Shaping a minibinder against a PqqD family protein

The target is a PqqD family protein from Acidobacteriota: MRENQIAPETMICRSEALLFNNLGNDIVMMDIEQGSYYGLEGTAARIWEFTEAPVTVGSLCDRLMSEYEVSPEQCRQEVAVFLDDLLSRKIVQIVDQTKS

The starting design is an 81-residue minibinder: MKLNPPLFEIEAIKEEEEYGYKPAEGAKAKLSRPIHVFLSKDENGNPLLVFVFEDEDGNPVGVEIPVTEEEAEKIKKYLER

The predicted pose of the binder on its target:
């Protein structure tokens, strides 16, 4: 990849390697392919709930703006940074990258 | 809204023996670091992955994840030392 941009139309889905369960409103995870353990707290846990089914980056932002007082610019920035982190850790993956 | 640093890596203390715990009941606990991790079995002998942390009162509570036998074998490799 020469450029690392996440367009609003990009569709994201959960990795199949994750085992997780709720701890109240937070989430505890294990990645059984890498042997890594993660925690998601607060807004991160909420975003995880939104990824139960494949979802676009734009749709994630729309849902977050409906639940939180955040500007579109801040939401896009915060979501992009967070998703880039999840992508780098293989917790989520981009759909539409496979040939049909 | 603040997303950094709500995702974090957790250190796990890997246990060969079961670690005592109570089931999590609408937990009011912060994720502790490190947590304890081991494999256990339910009443029917089906494998469970268990994470143990401390609740607000300092009591050990467990989050249980039912897993397949194939998943348990993979997890076992990460727990061996």
């Amino acid at each position: 990849m020469r450029e690392n941009q996440i367009a609003p139309e990009t569709m994201i889905c959960r990795s199949e390697a994750l085992l997780f369960n709720n701890l109240g409103n937070d989430i505890v995870m294990m990645d059984i392919e890498q042997g890594s353990y993660y925690g998601l707290e607060g807004t991160a846990a909420r975003i995880w709930e939104f990824t139960e089914a494949p979802v676009t980056v734009g749709s994630l932002c729309d849902r977050l703006m409906s639940e939180y007082e955040v500007s579109p610019e801040q939401c896009r920035q915060e979501v992009a940074v967070f998703l880039d982190d999840l992508l780098s850790r293989k917790i989520v993956q981009i759909v539409d990258q496979t040939k049909s | 809204m603040k997303l950094n640093p709500p995702l974090f890596e957790i250190e796990a203390i890997k246990e060969e023996e079961e670690y005592g715990y109570k089931p999590a009941e609408g937990a009011k606990a912060k994720l502790s670091r490190p947590i304890h991790v081991f494999l256990s079995k339910d009443e029917n002998g089906n494998p469970l992955l268990v994470f143990v942390f401390e609740d607000e009162d300092g009591n050990p509570v467990g989050v249980e994840i039912p897993v397949t036998e194939e998943e348990a074998e993979k997890i076992k490799k990460y727990l061996e030392r």

The site centers on a target strand, Tyr37 to Gly39, which pairs with the binder's first strand. Nearby target strands present Leu19, Leu23, Val28 and Met30 to the binder's sheet, and the target loop around Ile32 meets the binder's helix. The binder's N-terminal tail reaches the target helices near Thr43 and Glu78. However plausible they look, the structures and binding effects described here are predictions, not measurements.

The starting design serves as the current lead, and the first candidate adds V63Q+I75K. Binder Val63, on a strand, rests against target Asn21 and Leu23, while Ile75, on the binder's helix, covers target Met30 and Ile32. With these substitutions, the binder likely ranks far below the current lead. No reliable bound structure emerges. A charge facing a hydrophobic patch is a plausible cause, though either substitution could be responsible.

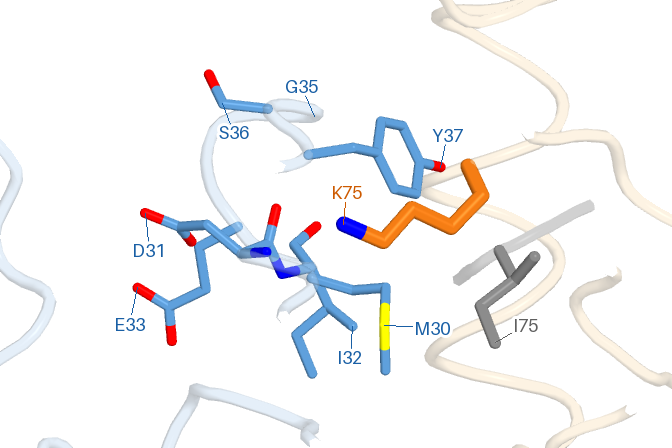
I75K near target Met30, Ile32 and Tyr37, with the old side chain gray, the new one orange and target residues blue. Dashes in these pictures mark polar contacts in a single prediction; a bond that most other predictions lack is treated as absent in the text.

In M1L+E64V, the binder's terminal Met1 starts among target Thr43, Leu64, Val70, Cys75 and Glu78, and its strand residue Glu64 makes a backbone hydrogen bond to target Asn21. In this binder, the pair is not predicted to alter binding. Leu1 occupies much the same patch, and Val64 keeps the bond, which needs no particular side chain. Ties are not carried forward.

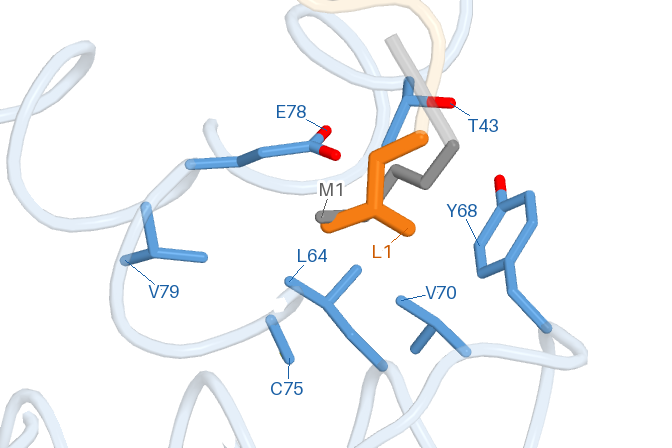
M1L among target Thr43, Tyr68, Val70, Cys75 and Glu78.

E9K+E71Q changes binder Glu9, a first-strand residue that touches target Tyr38 and forms a salt bridge with Arg89, and the binder's helical Glu71, which touches target Ile32. This candidate is expected to stick about as well as the current lead. Both packing contacts survive but the salt bridge goes, suggesting that it contributes little.

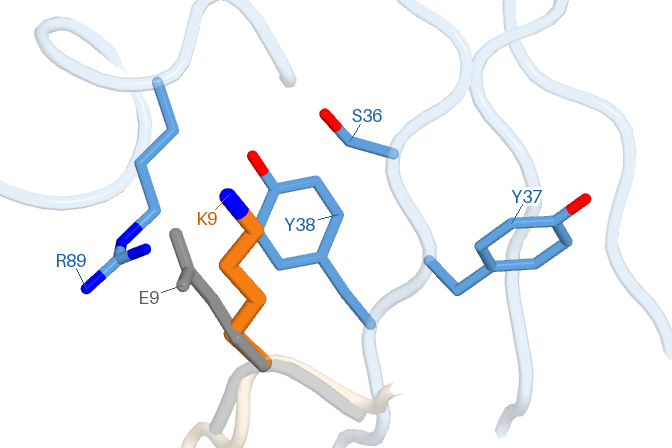
E9K beside target Tyr38 and Arg89.

Here L31A+L79M is examined. Binder Leu31, in a loop, lies against target Leu23 and Gly39, while binder Leu79, in the helix, grazes target Tyr37. Predicted binding is essentially unaffected. Ala31 leaves target Leu23 but gains backbone hydrogen bonds to Asp26 and Glu41, which may compensate. Binder Met79 stays peripheral.

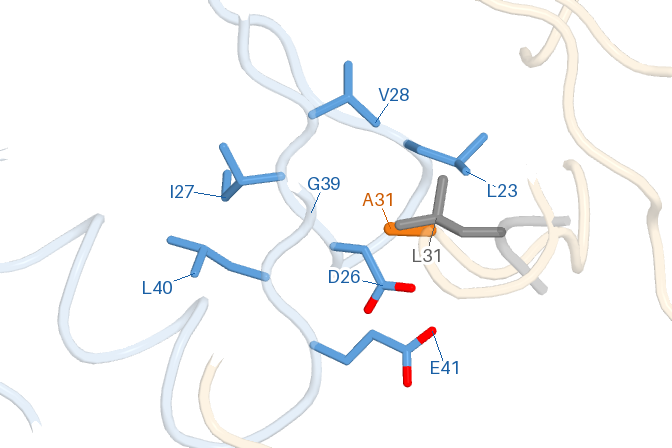
L31A near target Leu23, Asp26, Gly39 and Glu41.

E9D+A29R shortens the binder's salt-bridging Glu9 and enlarges its Ala29, a loop residue just within reach of target Leu23. This candidate likely ranks alongside the current lead. Asp9 keeps the bridge to target Arg89 but loses Tyr38, while binder Arg29 settles against target Leu23, perhaps an even exchange.

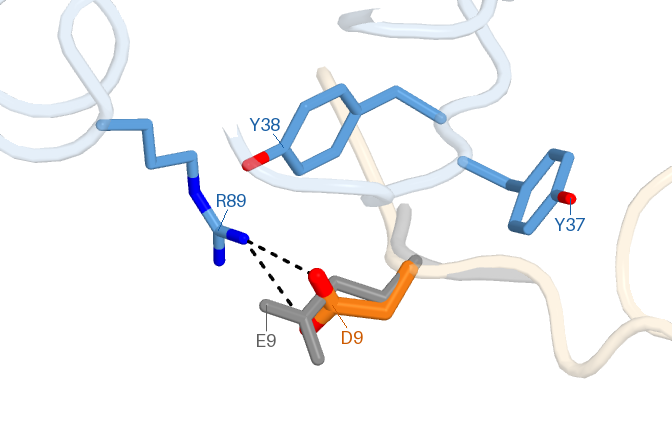
E9D beside target Tyr38 and Arg89.

A27L+L31M alters two binder loop residues: Ala27 brushes target Leu23, and Leu31 rests on target Leu23 and Gly39. The pair leaves computed binding about the same. Leu27 remains marginal, while Met31 additionally reaches target Asp26, Ile27 and Val28. Broader contact from this loop apparently earns little.

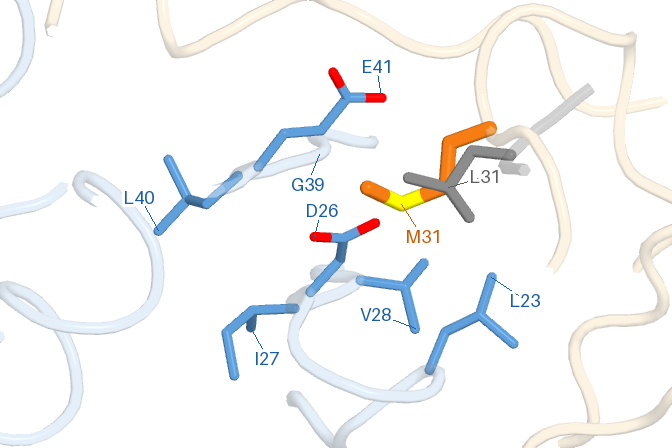
L31M near target Leu23, Asp26, Ile27, Val28 and Gly39.

L31I+I65Y varies binder Leu31 again, along with Ile65, a strand residue lying across target Leu19, Phe20 and Asn21. The candidate is predicted to stick worse than the current lead. Both new residues keep the old partners, but binder Tyr78 loses contact with target Met30. Since position 31 accepts other side chains, the bulky Tyr65 is the likelier cause, though it is not tested alone.

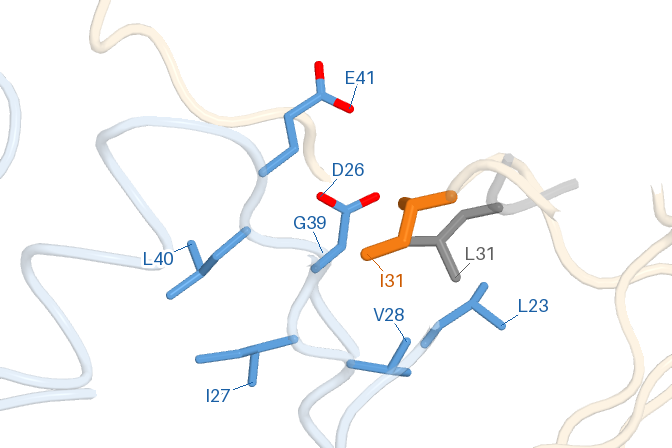
L31I near target Leu23, Asp26, Val28 and Gly39.

Consider F53K+E64Q, both in the binder's sheet, where Phe53 leans on target Leu23 and Glu64 bonds through its backbone to target Asn21. Modelled binding is little affected. The binder shifts and that bond is lost, while Lys53 still touches target Leu23 and adds a salt bridge to Asp26. Lysine's long hydrocarbon stem may partly stand in for the ring.

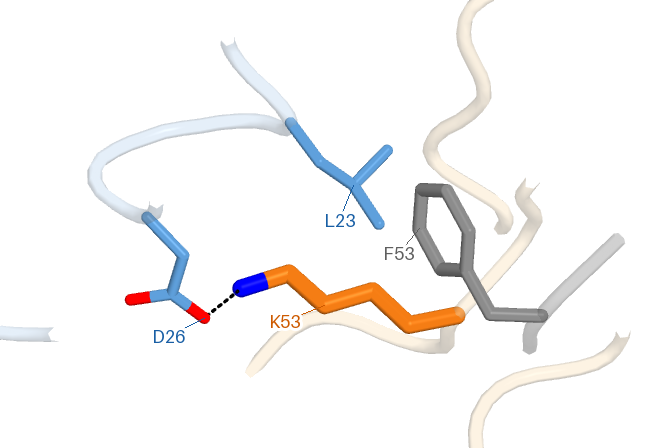
F53K beside target Leu23 and Asp26.

L3F+E9D combines the shorter acid facing target Arg89 with a change at binder Leu3, a tail residue nestled among target Thr43, Ile47, Glu78, Val79 and Phe82. The binder likely ranks level with the current lead. Asp9 retains the salt bridge, and Phe3 touches target Thr43, Cys75 and Glu78, suggesting that the tail can settle in more than one way.

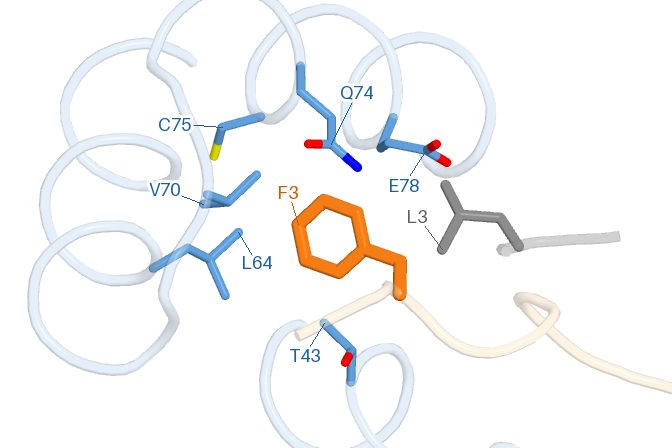
L3F near target Thr43, Cys75 and Glu78, with the old binder overlaid on the new pose.

L3M+E64D again replaces the binder leucine facing the target helices, together with the binder glutamate bonded to target Asn21. These substitutions make no appreciable difference to predicted binding. Met3 keeps target Thr43 and Glu78 but gives up the hydrophobic partners, and Asp64 preserves the backbone bond. Neither original side chain appears essential.

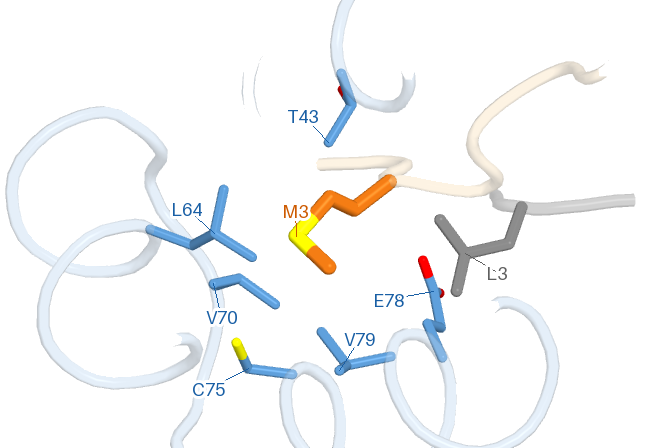
L3M near target Thr43 and Glu78, with the old binder overlaid on the new pose.

A29K+L31N returns to the binder loop, where Ala29 skims target Leu23 and Leu31 covers target Leu23 and Gly39. This candidate is expected to hold on as well as the current lead. Asn31 has no stable partner, but Lys29 lies on target Leu23 and forms salt bridges with Asp26 and Glu41, possibly offsetting the loss.

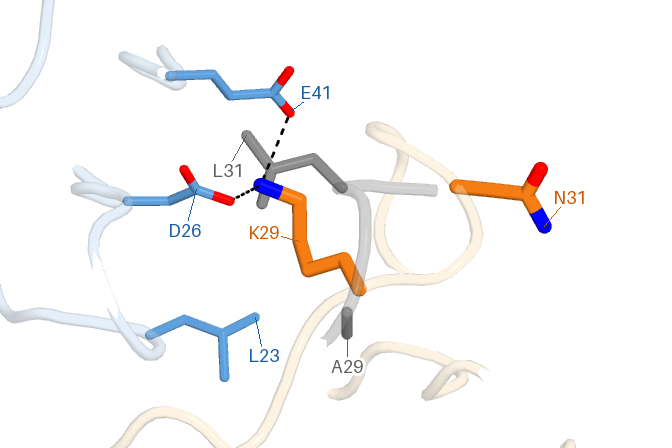
A29K+L31N near target Leu23, Asp26 and Glu41, with the old binder overlaid on the new pose.

Now take L3H+F51I. Binder Leu3 sits on the target helices, and the binder's sheet residue Phe51 presses on target Val28 and Tyr37. Computed binding is about unchanged. His3 finds no lasting contact, and Ile51 retains both partners, so position 51 seems not to need a ring. Binder Tyr78 also loses its packing on target Met30 and Ile32, so that kind of loss need not lower the ranking.

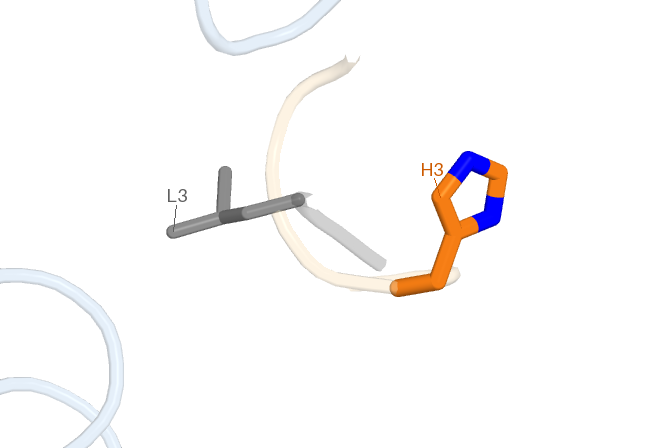
L3H, with the old binder overlaid on the new pose and no target residue close enough to draw.

P6K+F8Y lies in the binder's first strand. Pro6 only grazes target Gly39, Leu40 and Ala44, while Phe8 pairs its backbone with target Gly39 and rests against Glu41. With these substitutions, the binder likely ranks above the current lead, and it takes over that role. Tyr8 keeps the old contacts and adds a hydrogen bond to target Glu41, presumably through its hydroxyl. Lys6 makes only light contact, and the binder's tail rearranges. The new bond is an attractive explanation, but the two substitutions are not separated.

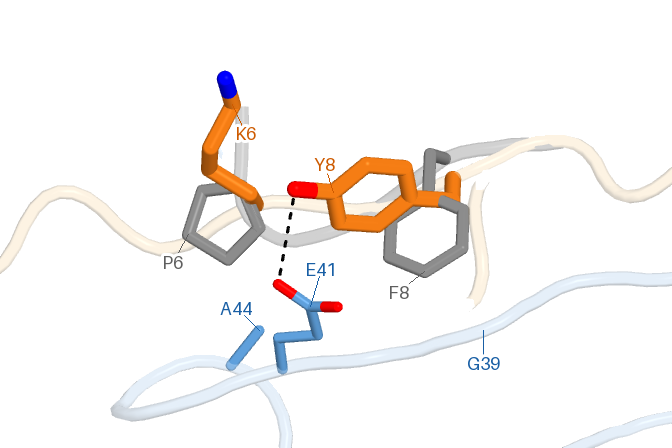
P6K+F8Y beside target Gly39, Glu41 and Ala44.

On this new background comes I10W+I75V. Binder Ile10 pairs its backbone with target Tyr37 and lies along Tyr37 to Gly39, while binder Ile75 covers target Met30 and Ile32. The pair does not noticeably alter predicted binding. Trp10 preserves the pairing and also reaches target Val28. Val75 keeps only target Met30, but staying hydrophobic may be enough.

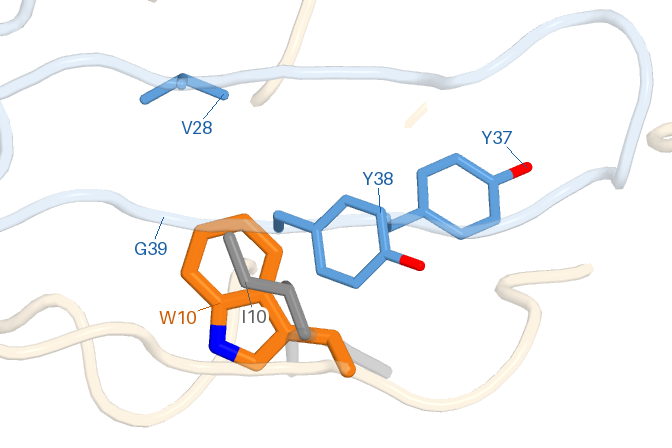
I10W beside target Val28, Tyr37, Tyr38 and Gly39.

I65V+I75R changes two binder isoleucines, the first lying across target Leu19 to Asn21 and the second on target Met30 and Ile32. The candidate is predicted to stick far worse than the current lead. Val65 scarcely reaches its partners, while Arg75 touches target Met30 and hydrogen-bonds to Tyr37. Both candidates with a positive charge at binder position 75 fare very poorly, whereas valine is tolerated, which points to a cost for burying charge. Looser packing at position 65 may add to it.

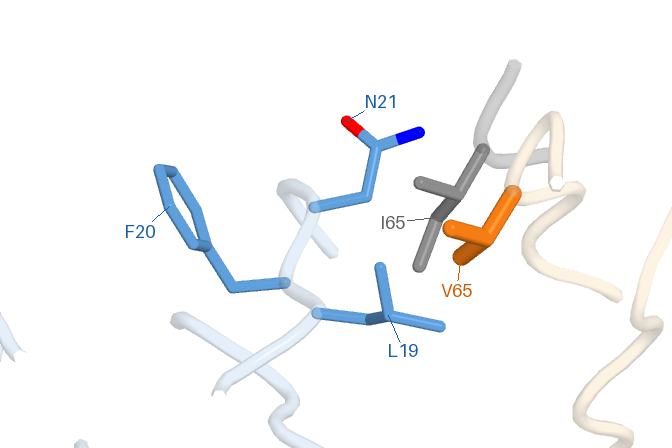
I65V beside target Leu19, Phe20 and Asn21.

Here E9R+Y78P is examined. Binder Glu9 bridges to target Arg89. The binder's helical Tyr78 touches target Met30, Ile32, Gln34 and Gly35 and hydrogen-bonds to the backbone of Ile32 to Gln34. Predicted binding is diminished. Arg9 puts like charge beside target Arg89, Pro78 holds no steady contact, and binder Tyr8 loses its bond to target Glu41. Because lysine is tolerated at position 9, suspicion falls mainly on proline, which cannot donate those hydrogen bonds and tends to disrupt helices.

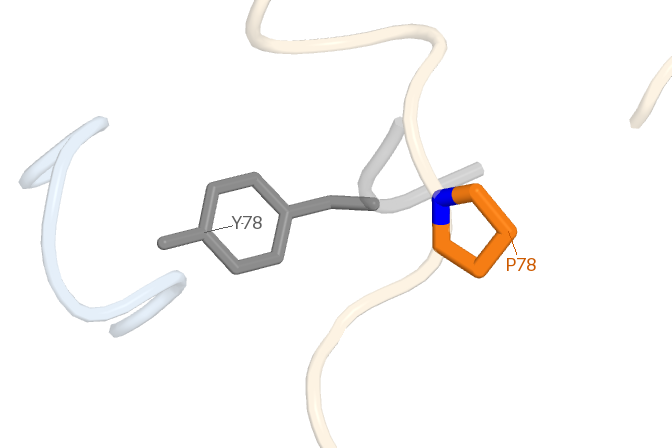
Y78P, with the old binder overlaid on the new pose and no target residue close enough to draw.

F51M+Y78H replaces binder Phe51, here touching target Val28, Met29, Met30 and Tyr37, and the same binder tyrosine at the target's Ile32 loop. This candidate likely ranks above the current lead, and both substitutions are kept. Met51 rests on target Val28 and Tyr37. His78 touches target Met30, Gln34 and Gly35 and bonds to the backbone of Ile32. The contacts become fewer, so they do not explain the gain, and neither substitution can be credited alone.

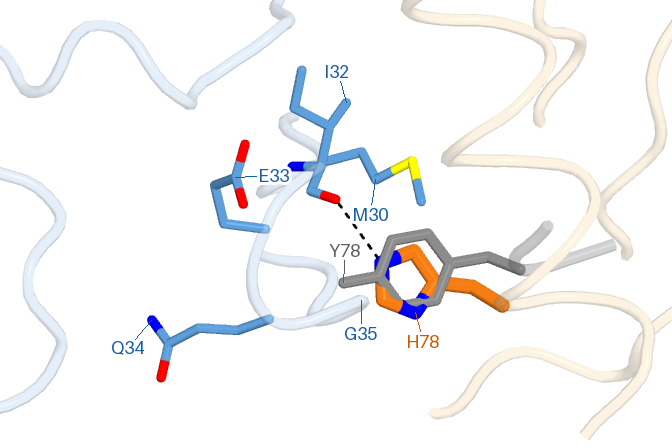
Y78H beside target Met30 and the loop from Ile32 to Gly35.

L7V+V67Y changes binder Leu7, which faces target Leu40 and Arg89 from the first strand, and binder Val67, a loop residue on target Leu19. In this binder, the pair leaves predicted binding about the same and is not kept. Val7 additionally meets target Tyr38, Asp85 and Leu86, while Tyr67 hardly reaches target Leu19, so gain and loss may cancel.

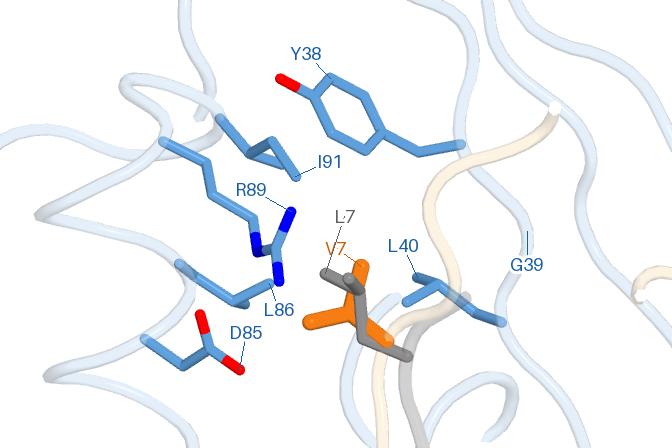
L7V among target Tyr38, Leu40, Asp85, Leu86 and Arg89.

The best design overall carries P6K+F8Y+F51M+Y78H. Its interface is modelled with confidence, and it is predicted to bind far better than the start.

Its sequence is: MKLNPKLYEIEAIKEEEEYGYKPAEGAKAKLSRPIHVFLSKDENGNPLLVMVFEDEDGNPVGVEIPVTEEEAEKIKKHLER

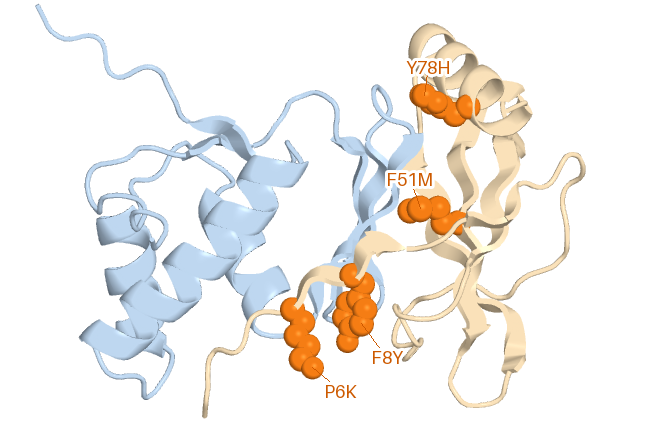
The final complex, with the target pale blue, the binder pale orange and side chains that differ from the start as orange spheres.

Against this target, the predictions favor a binder strand whose residues 6, 8 and 10 pair with the backbone of target Glu41, Gly39 and Tyr37. Binder Lys6 and Tyr8 are favored together, with the tyrosine offering a further hydrogen bond to target Glu41. They also favor a hydrophobic face, with binder position 51 on target Val28 and Tyr37, isoleucine at 65 across target Leu19 to Asn21, and isoleucine or valine at 75 on target Met30. Binder position 78 appears to suit a ring that can hydrogen-bond to the target's Ile32 loop, and histidine ranks best in company with binder Met51.

Binder positions 1, 3, 9, 29, 31 and 64 accept varied side chains, and added salt bridges to target Asp26 bring no predicted gain. Although every lesson comes from paired substitutions, the predictions argue against tyrosine or valine at binder position 65, proline at 78 and, most strongly, a positive charge at 75.